Antibody variants against a Bacillaceae flavoprotein

The starting design was an antibody Fv that sat across a helix and the neighbouring strands of its target, a flavoprotein from Bacillaceae, with the heavy chain also reaching a nearby loop.

Target sequence: MEQEFKSFLNHYLQVWRESSIEEMKELISKDYQAREIRGNQIDDFGYDESVKGWEQGFRYVKENEGIWDLKELAVIPLKEDEVMAVLSASIIIKGERIGTANLFFDTFKKDGEGSWKQARSYVETGISPERIGTLQLEQHI

Starting design: VH: QVQLQESGPGLVKPSQTLSLTCSFSGFSTNDWAMMVGWIRQPSGKGLEWLAYIYLLPGELYNPSLKSRLTISKDTSKNQVSLKITSVTAADTAVYFCARNGRFYLDYWGQGTLVTVSS VL: DIQMTQSTSSLSASVGDRVTITCRASQRILTFLAWYQQKPGKAVKLLIYYASKLGSGVPSRFSGSGSGTDYTLTISSLQQEDFATYFCQQDYDLPITFGQGTKLEIK

Computed backbone of the complex, before any changes:
């Protein structure tokens, strides 16, 4: 399970880095639910809205010759066949990080065919890249 | 408070270039998904989207008008500008700027009337 | 391009009435439908986004519903300040497009 999930997460992040919209759509559960915070606004949405958001972001990066700067901050097993990944994303254009980072708390679950899919997300937008760099997400047991 | 306000020439002669400016305040320019757009409305008629500009790099144009449109920004002044070349009477309209945050236009300016007349 | 159709261009009503305004898309646009209020000389105001979500500061008498191609804006109890033009807009695909508007007038 742990090795299988890490292999999946590496693939998920590679699909994201390549801005591969058709592959990303296959990694998201049809029952997907998300909450995203943008300034003072809370947006709740499902699969269709998520796909449109991915399309917009992937098109933006491709059209501006950008690079996704993706970081895996933590992997948190929740229960059998269910894992949370804490990720950050920002965009680099011509060697410069533009704007702010998004912080993702993404839950992945196995579907009925045994494939990992993104099932839920909580997203904080507008996060300073400096603040991401100072996060400490450690387990002390 | 989010605010947008348009300014324009009022009157433009046919074949000239129409220039519009949108001044905005009350929101961050650091969100790559945030856009400011231009929409126009001829008298008694429907609304037509012209262009978006991201507050970071990037522009989007209505394909039907793309050859005549240039959208630009000056982020140090919180301003977005639109130019329309080779204007005709068909370009007479009220011009609005508006913010697109995430698949809807949540704040609009009051609009500015531009008349194209000899 | 996606065509947005508001079949009623003008609607008469009295204060206190329940009013429904309809909008139809030429193809499926899912939840990517917004409603706006326009009054002469005023900034256009967002009422509803994602088909059914209430815009910031918008009174609860406004509601939106629909999916697929058919959408409605409902005002449950019309107030004096609600006499205006209402239009829908899709943001499913570019170019974004608007309905022609429905003018709500005093009966």
């Amino acid at each position: 399970m742990e090795q299988e999930f890490k292999s999946f997460l590496n693939h998920y992040l590679q699909v994201w880095r390549e801005s591969s919209i058709e592959e990303m759509k296959e990694l998201i559960s049809k029952d997907y639910q998300a909450r995203e915070i943008r300034g003072n606004q809370i947006d709740d949405f499902g699969y269709d809205e998520s796909v449109k958001g991915w399309e917009q972001g992937f098109r933006y990066v491709k059209e501006n010759e950008g690079i996704w700067d993706l970081k895996e901050l933590a992997v948190i097993p929740l229960k059998e066949d269910e894992v949370m990944a804490v990720l950050s994303a920002s965009i680099i254009i011509k060697g410069e990080r533009i704007g702010t980072a998004n912080l993702f708390f993404d839950t992945f679950k196995k579907d009925g065919e045994g494939s990992w899919k993104q099932a839920r997300s909580y997203v904080e937008t507008g996060i300073s890249p400096e603040r991401i760099g100072t996060l400490q997400l450690e387990q002390h047991i | 408070q989010v605010q947008l306000q348009e300014s324009g020439p009022g009157l433009v002669k046919p074949s000239q270039t129409l220039s519009l400016t949108c001044s905005f305040s009350g929101f961050s320019t650091n969100d790559w998904a945030m856009m400011v757009g231009w929409i126009r409305q001829p008298s008694g008629k429907g609304l037509e989207w012209l262009a978006y500009i991201y507050l970071l790099p990037g522009e989007l144009y209505n394909p039907s008008l793309k050859s005549r449109l240039t959208i630009s920004k000056d982020t140090s002044k919180n301003q977005v500008s639109l130019k329309i070349t080779s204007v005709t009477a068909a370009d007479t309209a009220v011009y609005f700027c508006a913010r697109n945050g995430r698949f809807y236009l949540d704040y609009w300016g009051q609009g500015t009337l531009v008349t194209v007349s000899s | 391009d996606i065509q947005m159709t508001q079949s009623t261009s003008s609607l008469s009503a009295s204060v206190g009435d329940r009013v429904t305004i309809t909008c139809r898309a030429s193809q499926r646009i899912l939840t990517f439908l917004a409603w706006y209020q326009q009054k002469p000389g005023k900034a256009v105001k967002l009422l509803i986004y994602y088909a059914s979500k209430l815009g910031s500061g918008v009174p609860s008498r406004f509601s939106g519903s629909g999916s697929g191609t058919d959408y409605t804006l409902t005002i449950s109890s019309l107030q004096q300040e609600d006499f205006a033009t209402y239009f829908c807009q899709q943001d499913y695909d570019l170019p974004i497009t608007f309905g022609q508007g429905t003018k709500l007038e005093i009966k």

Every structure and binding outcome here came from computation, and none was measured. Residues are numbered sequentially along each chain, not by an antibody scheme.

Heavy-chain W32 lay against target Q56, G57, Y60 and I91, with heavy-chain Y54 also leaning on Y60. Heavy-chain D31 formed a salt bridge with target R38. Farther along the helix, heavy-chain F103 covered target K52, G53 and Q56, and light-chain F32 met target D48, E49 and K52. This design was the first reference, meaning the best so far, on which each candidate was built and against which it was judged.

1. The first candidate carried heavy-chain R102N in CDR-H3. The arginine had paired with target E36 while lying near the like charge of target R38. Introduced into the binder, the edit gave a predicted affinity that was conserved, and the reference stood. The asparagine hydrogen-bonded to target D43, and this, with relief from repulsion, may have offset the lost salt bridge.

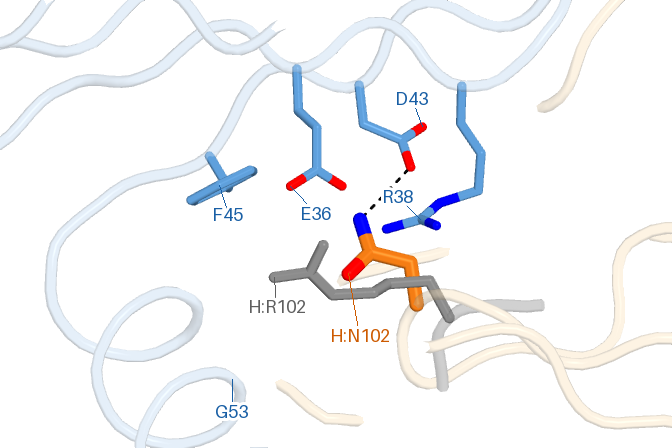
Heavy-chain R102N is shown with the old side chain in gray, the new one in orange, and target E36, R38, D43, F45 and G53 in blue. These views use one predicted model apiece and draw its polar contacts as dashes; the text counts only contacts that most of the models share.

2. Light-chain Y50F removed the hydroxyl from a CDR-L2 tyrosine that only grazed target D43. Against the target, it made for a better predicted binder and became the reference. The phenylalanine held no lasting contact with the target, so the contacts did not explain the gain.

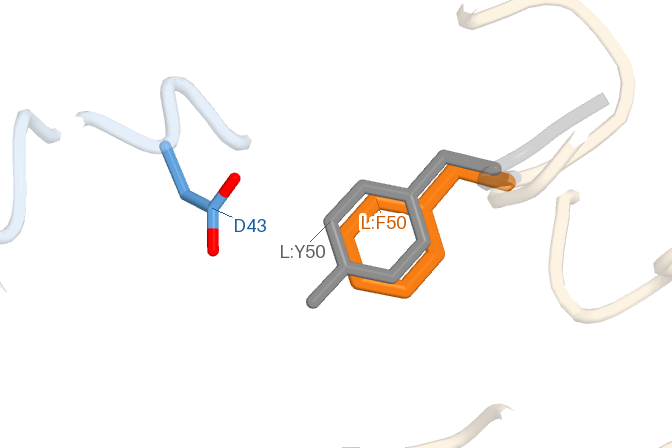
Light-chain Y50F is shown beside target D43.

3. Heavy-chain D31E lengthened the CDR-H1 acid that paired with target R38. Of the two, the reference and this candidate, neither was predicted to bind better, so the aspartate stayed. Glutamate made the same salt bridge, suggesting that the pairing tolerated either length.

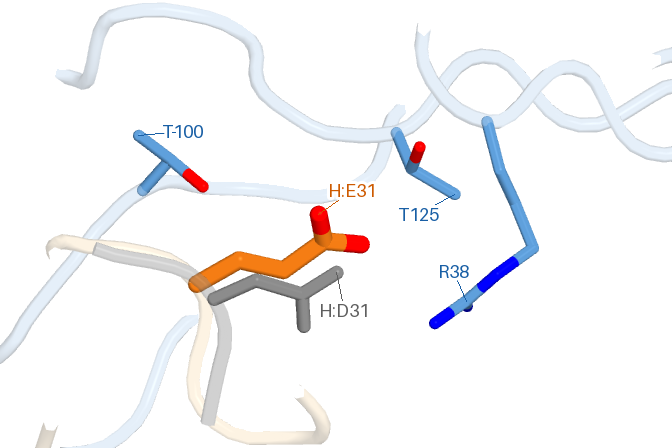
Heavy-chain D31E is shown with target R38, T100 and T125.

4. Light-chain Y92F altered a CDR-L3 residue that rested on target K52 and hydrogen-bonded to it through its own backbone. The edit left the computed affinity about where it was and was set aside. Phenylalanine kept both interactions, neither of which apparently needed the hydroxyl.

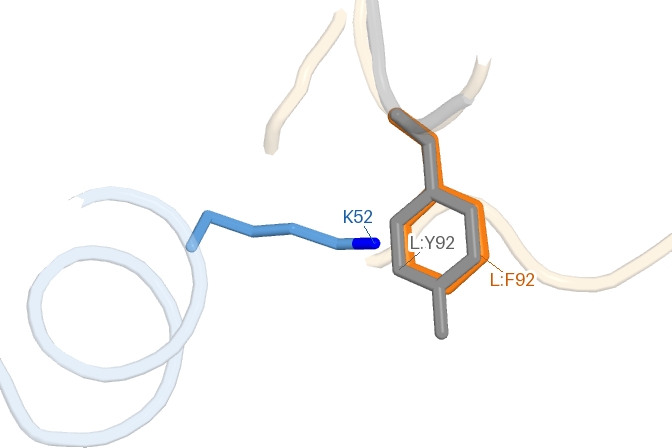
Light-chain Y92F is shown beside target K52.

5. Heavy-chain R102H again replaced the arginine that bridged to target E36 close to target R38. It made for an essentially unchanged binder in the model, and the arginine remained. Histidine lay against target R38 and hydrogen-bonded to target Q56, while heavy-chain N30 lost its packing with target T100 and heavy-chain Y104 its bond to target Q41. Gains and losses plausibly cancelled.

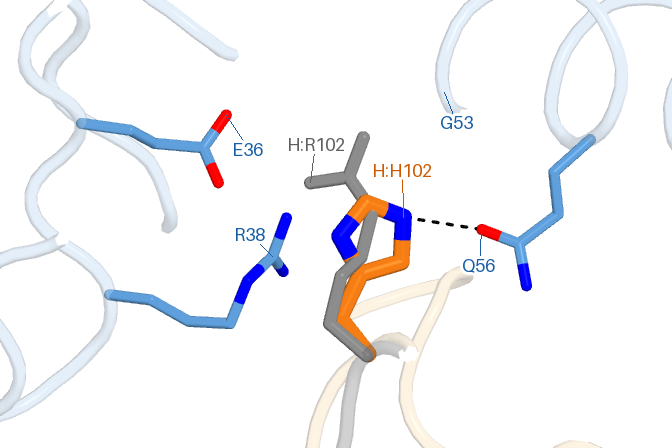
Heavy-chain R102H is shown among target E36, R38, G53 and Q56.

6. Light-chain I96L changed a CDR-L3 residue with no persistent target contact. Between candidate and reference, the prediction favored neither, and the reference was kept. Leucine also stayed clear of the target, probably explaining the tie, although heavy-chain Y104 gained a hydrogen bond to target D43 and light-chain F50 settled against target E49.

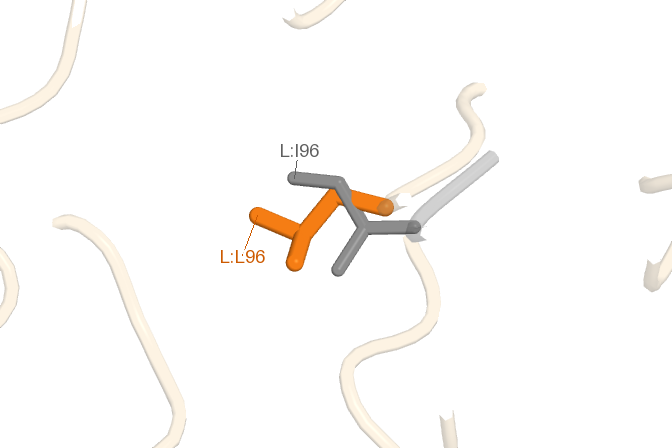
Light-chain I96L is shown with no target residue near enough to draw.

7. Heavy-chain Y54D put an acid in place of the CDR-H2 ring that leaned on target Y60. In the binder, this edit compromised the predicted affinity, and it was dropped. Aspartate scarcely reached that tyrosine. Heavy-chain D31 also lost its salt bridge to target R38, and heavy-chain W32 its contact with target Q56. Despite some gains elsewhere, a short, charged side chain seemed a poor substitute for a broad aromatic face.

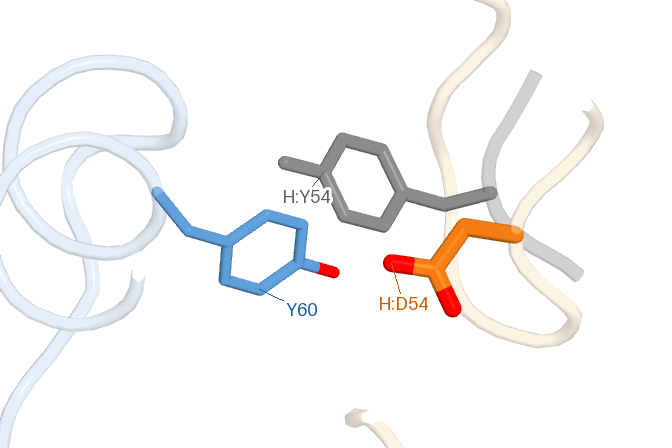
Heavy-chain Y54D is shown beside target Y60.

8. Heavy-chain P57V replaced a CDR-H2 proline that touched target I93 and I98 and made a backbone hydrogen bond to target Y60. The edit made for a better modelled binder and was carried forward. Valine preserved those contacts and added target N64. Elsewhere, hydrogen bonds appeared from heavy-chain R102 to the backbone of target G53 and from light-chain Y49 to target Q41. A branched hydrophobic side chain on a freer backbone may have fitted this patch more closely.

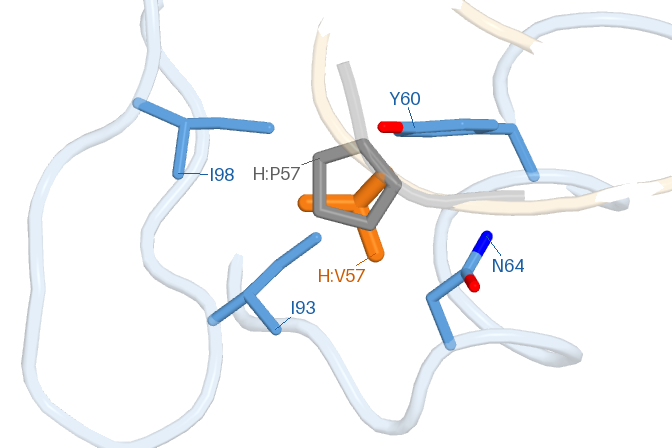
Heavy-chain P57V is shown with target Y60, N64, I93 and I98.

9. This candidate combined heavy-chain Y104R/light-chain F50Y. The CDR-H3 tyrosine had hydrogen-bonded to target Q41, and the phenylalanine had just brushed target E49. Of reference and candidate, the better predicted binder was the candidate, so both edits were kept. The arginine formed a salt bridge with target D43, the restored light-chain tyrosine lay against target E49, and the backbone of heavy-chain G101 bonded to target Q41, though the hydrogen bonds gained with P57V disappeared. Charge pairing on the acidic strand may have helped, but neither edit was tested alone on this reference.

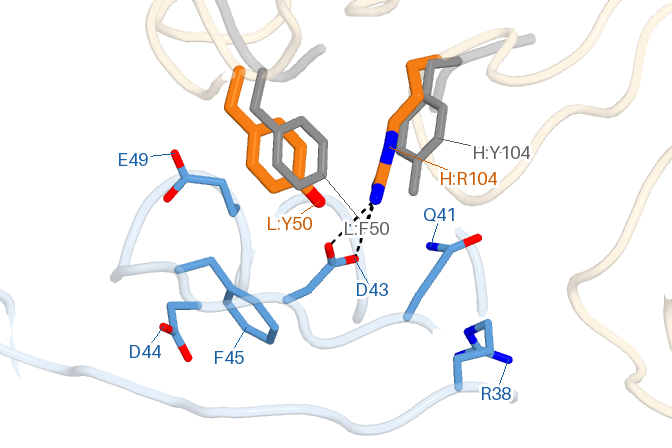
Heavy-chain Y104R/light-chain F50Y is shown with target R38, Q41, D43, D44, F45 and E49.

10. Light-chain Y92W enlarged the ring resting on target K52. Once introduced, it gave a computed affinity much like that of the reference, which stayed. Tryptophan retained the packing and the backbone hydrogen bond, and heavy-chain R102 picked up a salt bridge to target E36. Any of the aromatic rings tried seemed sufficient to cover the lysine.

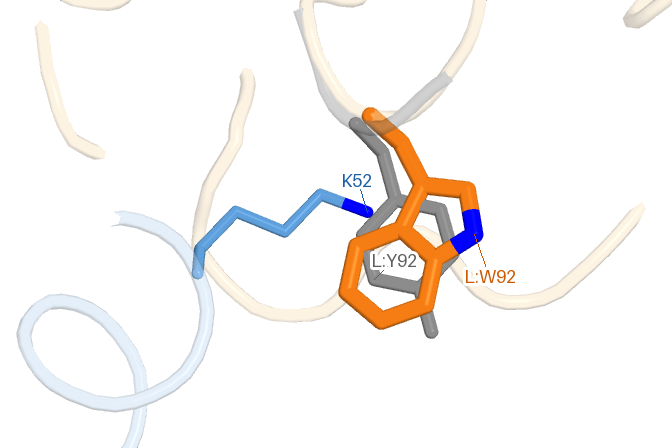
Light-chain Y92W is shown beside target K52.

11. Heavy-chain W32Y shrank the CDR-H1 ring that spanned target Q56, G57, Y60 and I91. Against the target, it made for a worse predicted binder, and the tryptophan was retained. Tyrosine still met target Y60 and I91 but let go of Q56 and G57. Contacts shifted elsewhere too, with CDR-H3 losing hydrogen bonds to target Q41 and Q56. The larger indole was probably needed to cover helix and strand together.

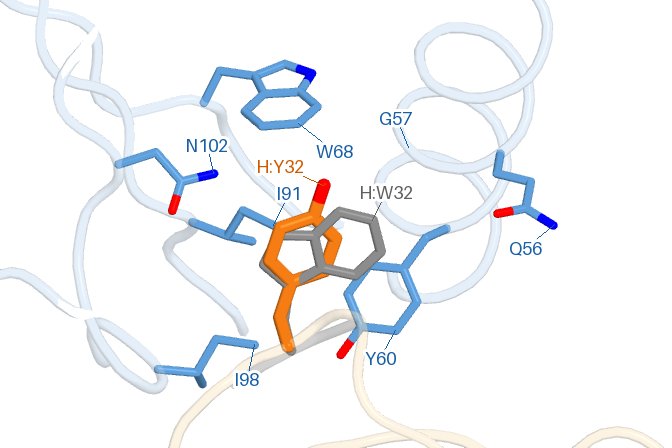
Heavy-chain W32Y is shown with target residues including Q56, G57, Y60 and I91.

12. Light-chain Y49W changed a framework residue that skimmed target I42 and D43. Of the two designs, the reference was expected to bind better, and it stood. Tryptophan did press against target D43, but heavy-chain G101 and light-chain T31 lost their hydrogen bonds to target Q41 and E49, respectively, and heavy-chain F103 left target Q56. The added bulk may have displaced the surrounding loops.

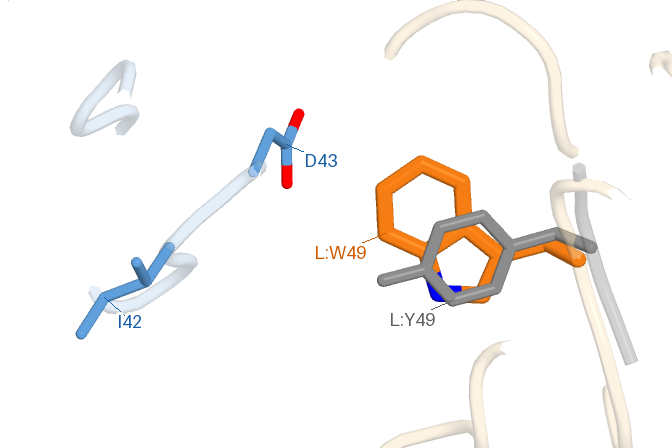
Light-chain Y49W is shown with target I42 and D43.

13. Heavy-chain Y54A cut the side chain lying on target Y60 down to a methyl group. The edit gave a severely compromised affinity in the prediction and was discarded. Alanine had no stable hold on the target, heavy-chain W32 came away from target Q56 and Y60, and heavy-chain V57 left target I93. New contacts around target D43 evidently did not compensate. Together with Y54D, this suggested that the ring also braced its neighbours.

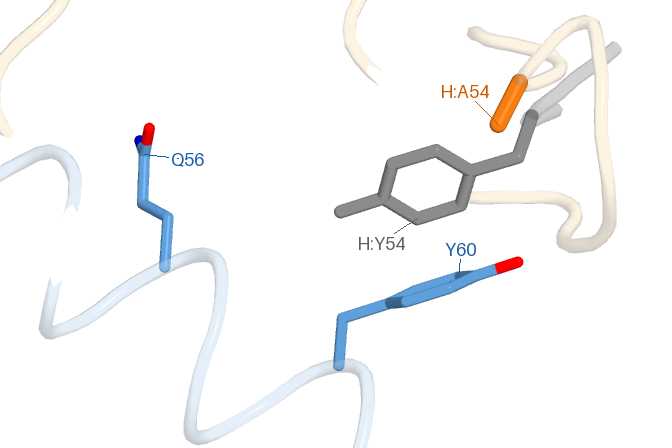
Heavy-chain Y54A is shown with target Q56 and Y60.

14. Heavy-chain G101V added a side chain to the CDR-H3 glycine whose backbone bonded to target Q41. It made for a better computed binder and became the reference. Valine nestled against target R38, heavy-chain Y54 gained a hydrogen bond to target Q56, and heavy-chain R102 traded its own bond to Q56 for salt bridges with target E36 and D43. The valine may have filled a gap and steadied the loop with its arginine facing the acids.

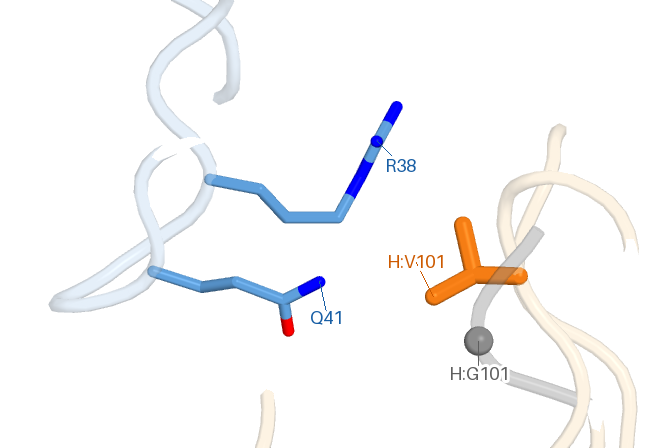
Heavy-chain G101V is shown with target R38 and Q41.

15. Heavy-chain V57P put proline back where valine touched target I93 and made a backbone hydrogen bond to target Y60. Of the pair, the better predicted binder was the reference, so valine stayed. Proline kept the hydrogen bond but not the packing, heavy-chain W32 slipped off target Q56 and Y60, and heavy-chain Y54 lost its bond to Q56. As with P57V, valine appeared to seat this region better.

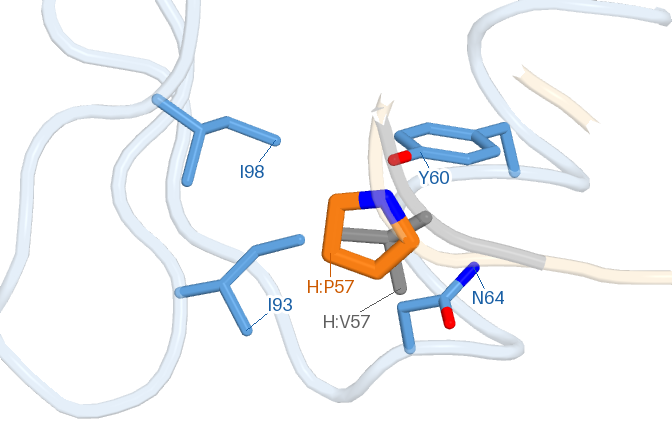
Heavy-chain V57P is shown with target Y60, N64, I93 and I98.

16. Heavy-chain D31E was tried on the current reference, where the aspartate still paired with target R38. The edit conserved the modelled affinity and was not adopted. Glutamate kept the salt bridge, lay against target R38 and G126, and hydrogen-bonded to target T125, while light-chain Y50 lost its packing with target D43. As before, the shared charge seemed to matter more than the reach.

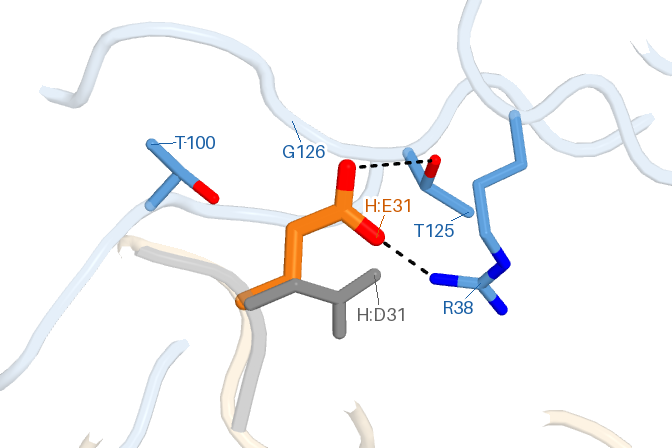
Heavy-chain D31E is shown with target R38, T100, T125 and G126.

The best design overall was candidate 14, which differed from the start by heavy-chain P57V/G101V/Y104R, light-chain position 50 having returned to tyrosine. It was predicted to bind far better than the start, and its interface was modelled with confidence.

Final design: VH: QVQLQESGPGLVKPSQTLSLTCSFSGFSTNDWAMMVGWIRQPSGKGLEWLAYIYLLVGELYNPSLKSRLTISKDTSKNQVSLKITSVTAADTAVYFCARNVRFRLDYWGQGTLVTVSS VL: DIQMTQSTSSLSASVGDRVTITCRASQRILTFLAWYQQKPGKAVKLLIYYASKLGSGVPSRFSGSGSGTDYTLTISSLQQEDFATYFCQQDYDLPITFGQGTKLEIK

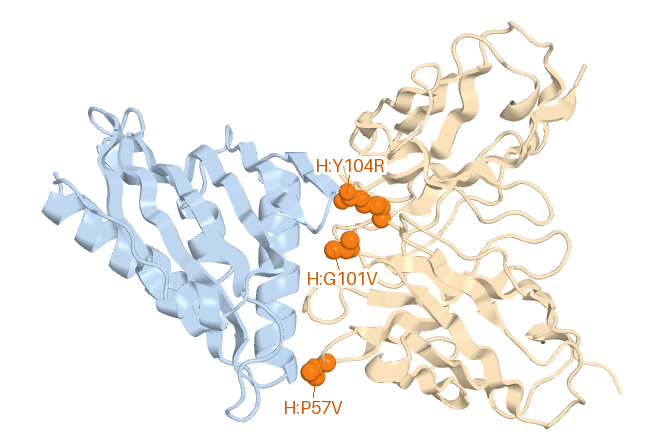
The whole final complex is shown with the target in pale blue, the binder in pale orange and the side chains that differ from the start as orange spheres.

So what did this target want from a binder? Around target Q56 and Y60, the predictions favored large aromatics, heavy-chain W32 and Y54, with hydrophobic heavy-chain V57 beside target I93. On the charged strands, they favored an acid of either length at heavy-chain 31 and valine at heavy-chain 101, both meeting target R38. The best design faced target E36 and D43 with heavy-chain R102 and R104, although asparagine and histidine had served equally at 102 in earlier references, and R104 was never tested alone. Heavy-chain F103 and light-chain F32, neither of them varied, covered target K52 along with light-chain 92, where tyrosine, phenylalanine and tryptophan fared alike. The predictions argued against small or acidic residues at heavy-chain 54, a smaller ring at heavy-chain 32, proline at heavy-chain 57 and tryptophan at light-chain 49.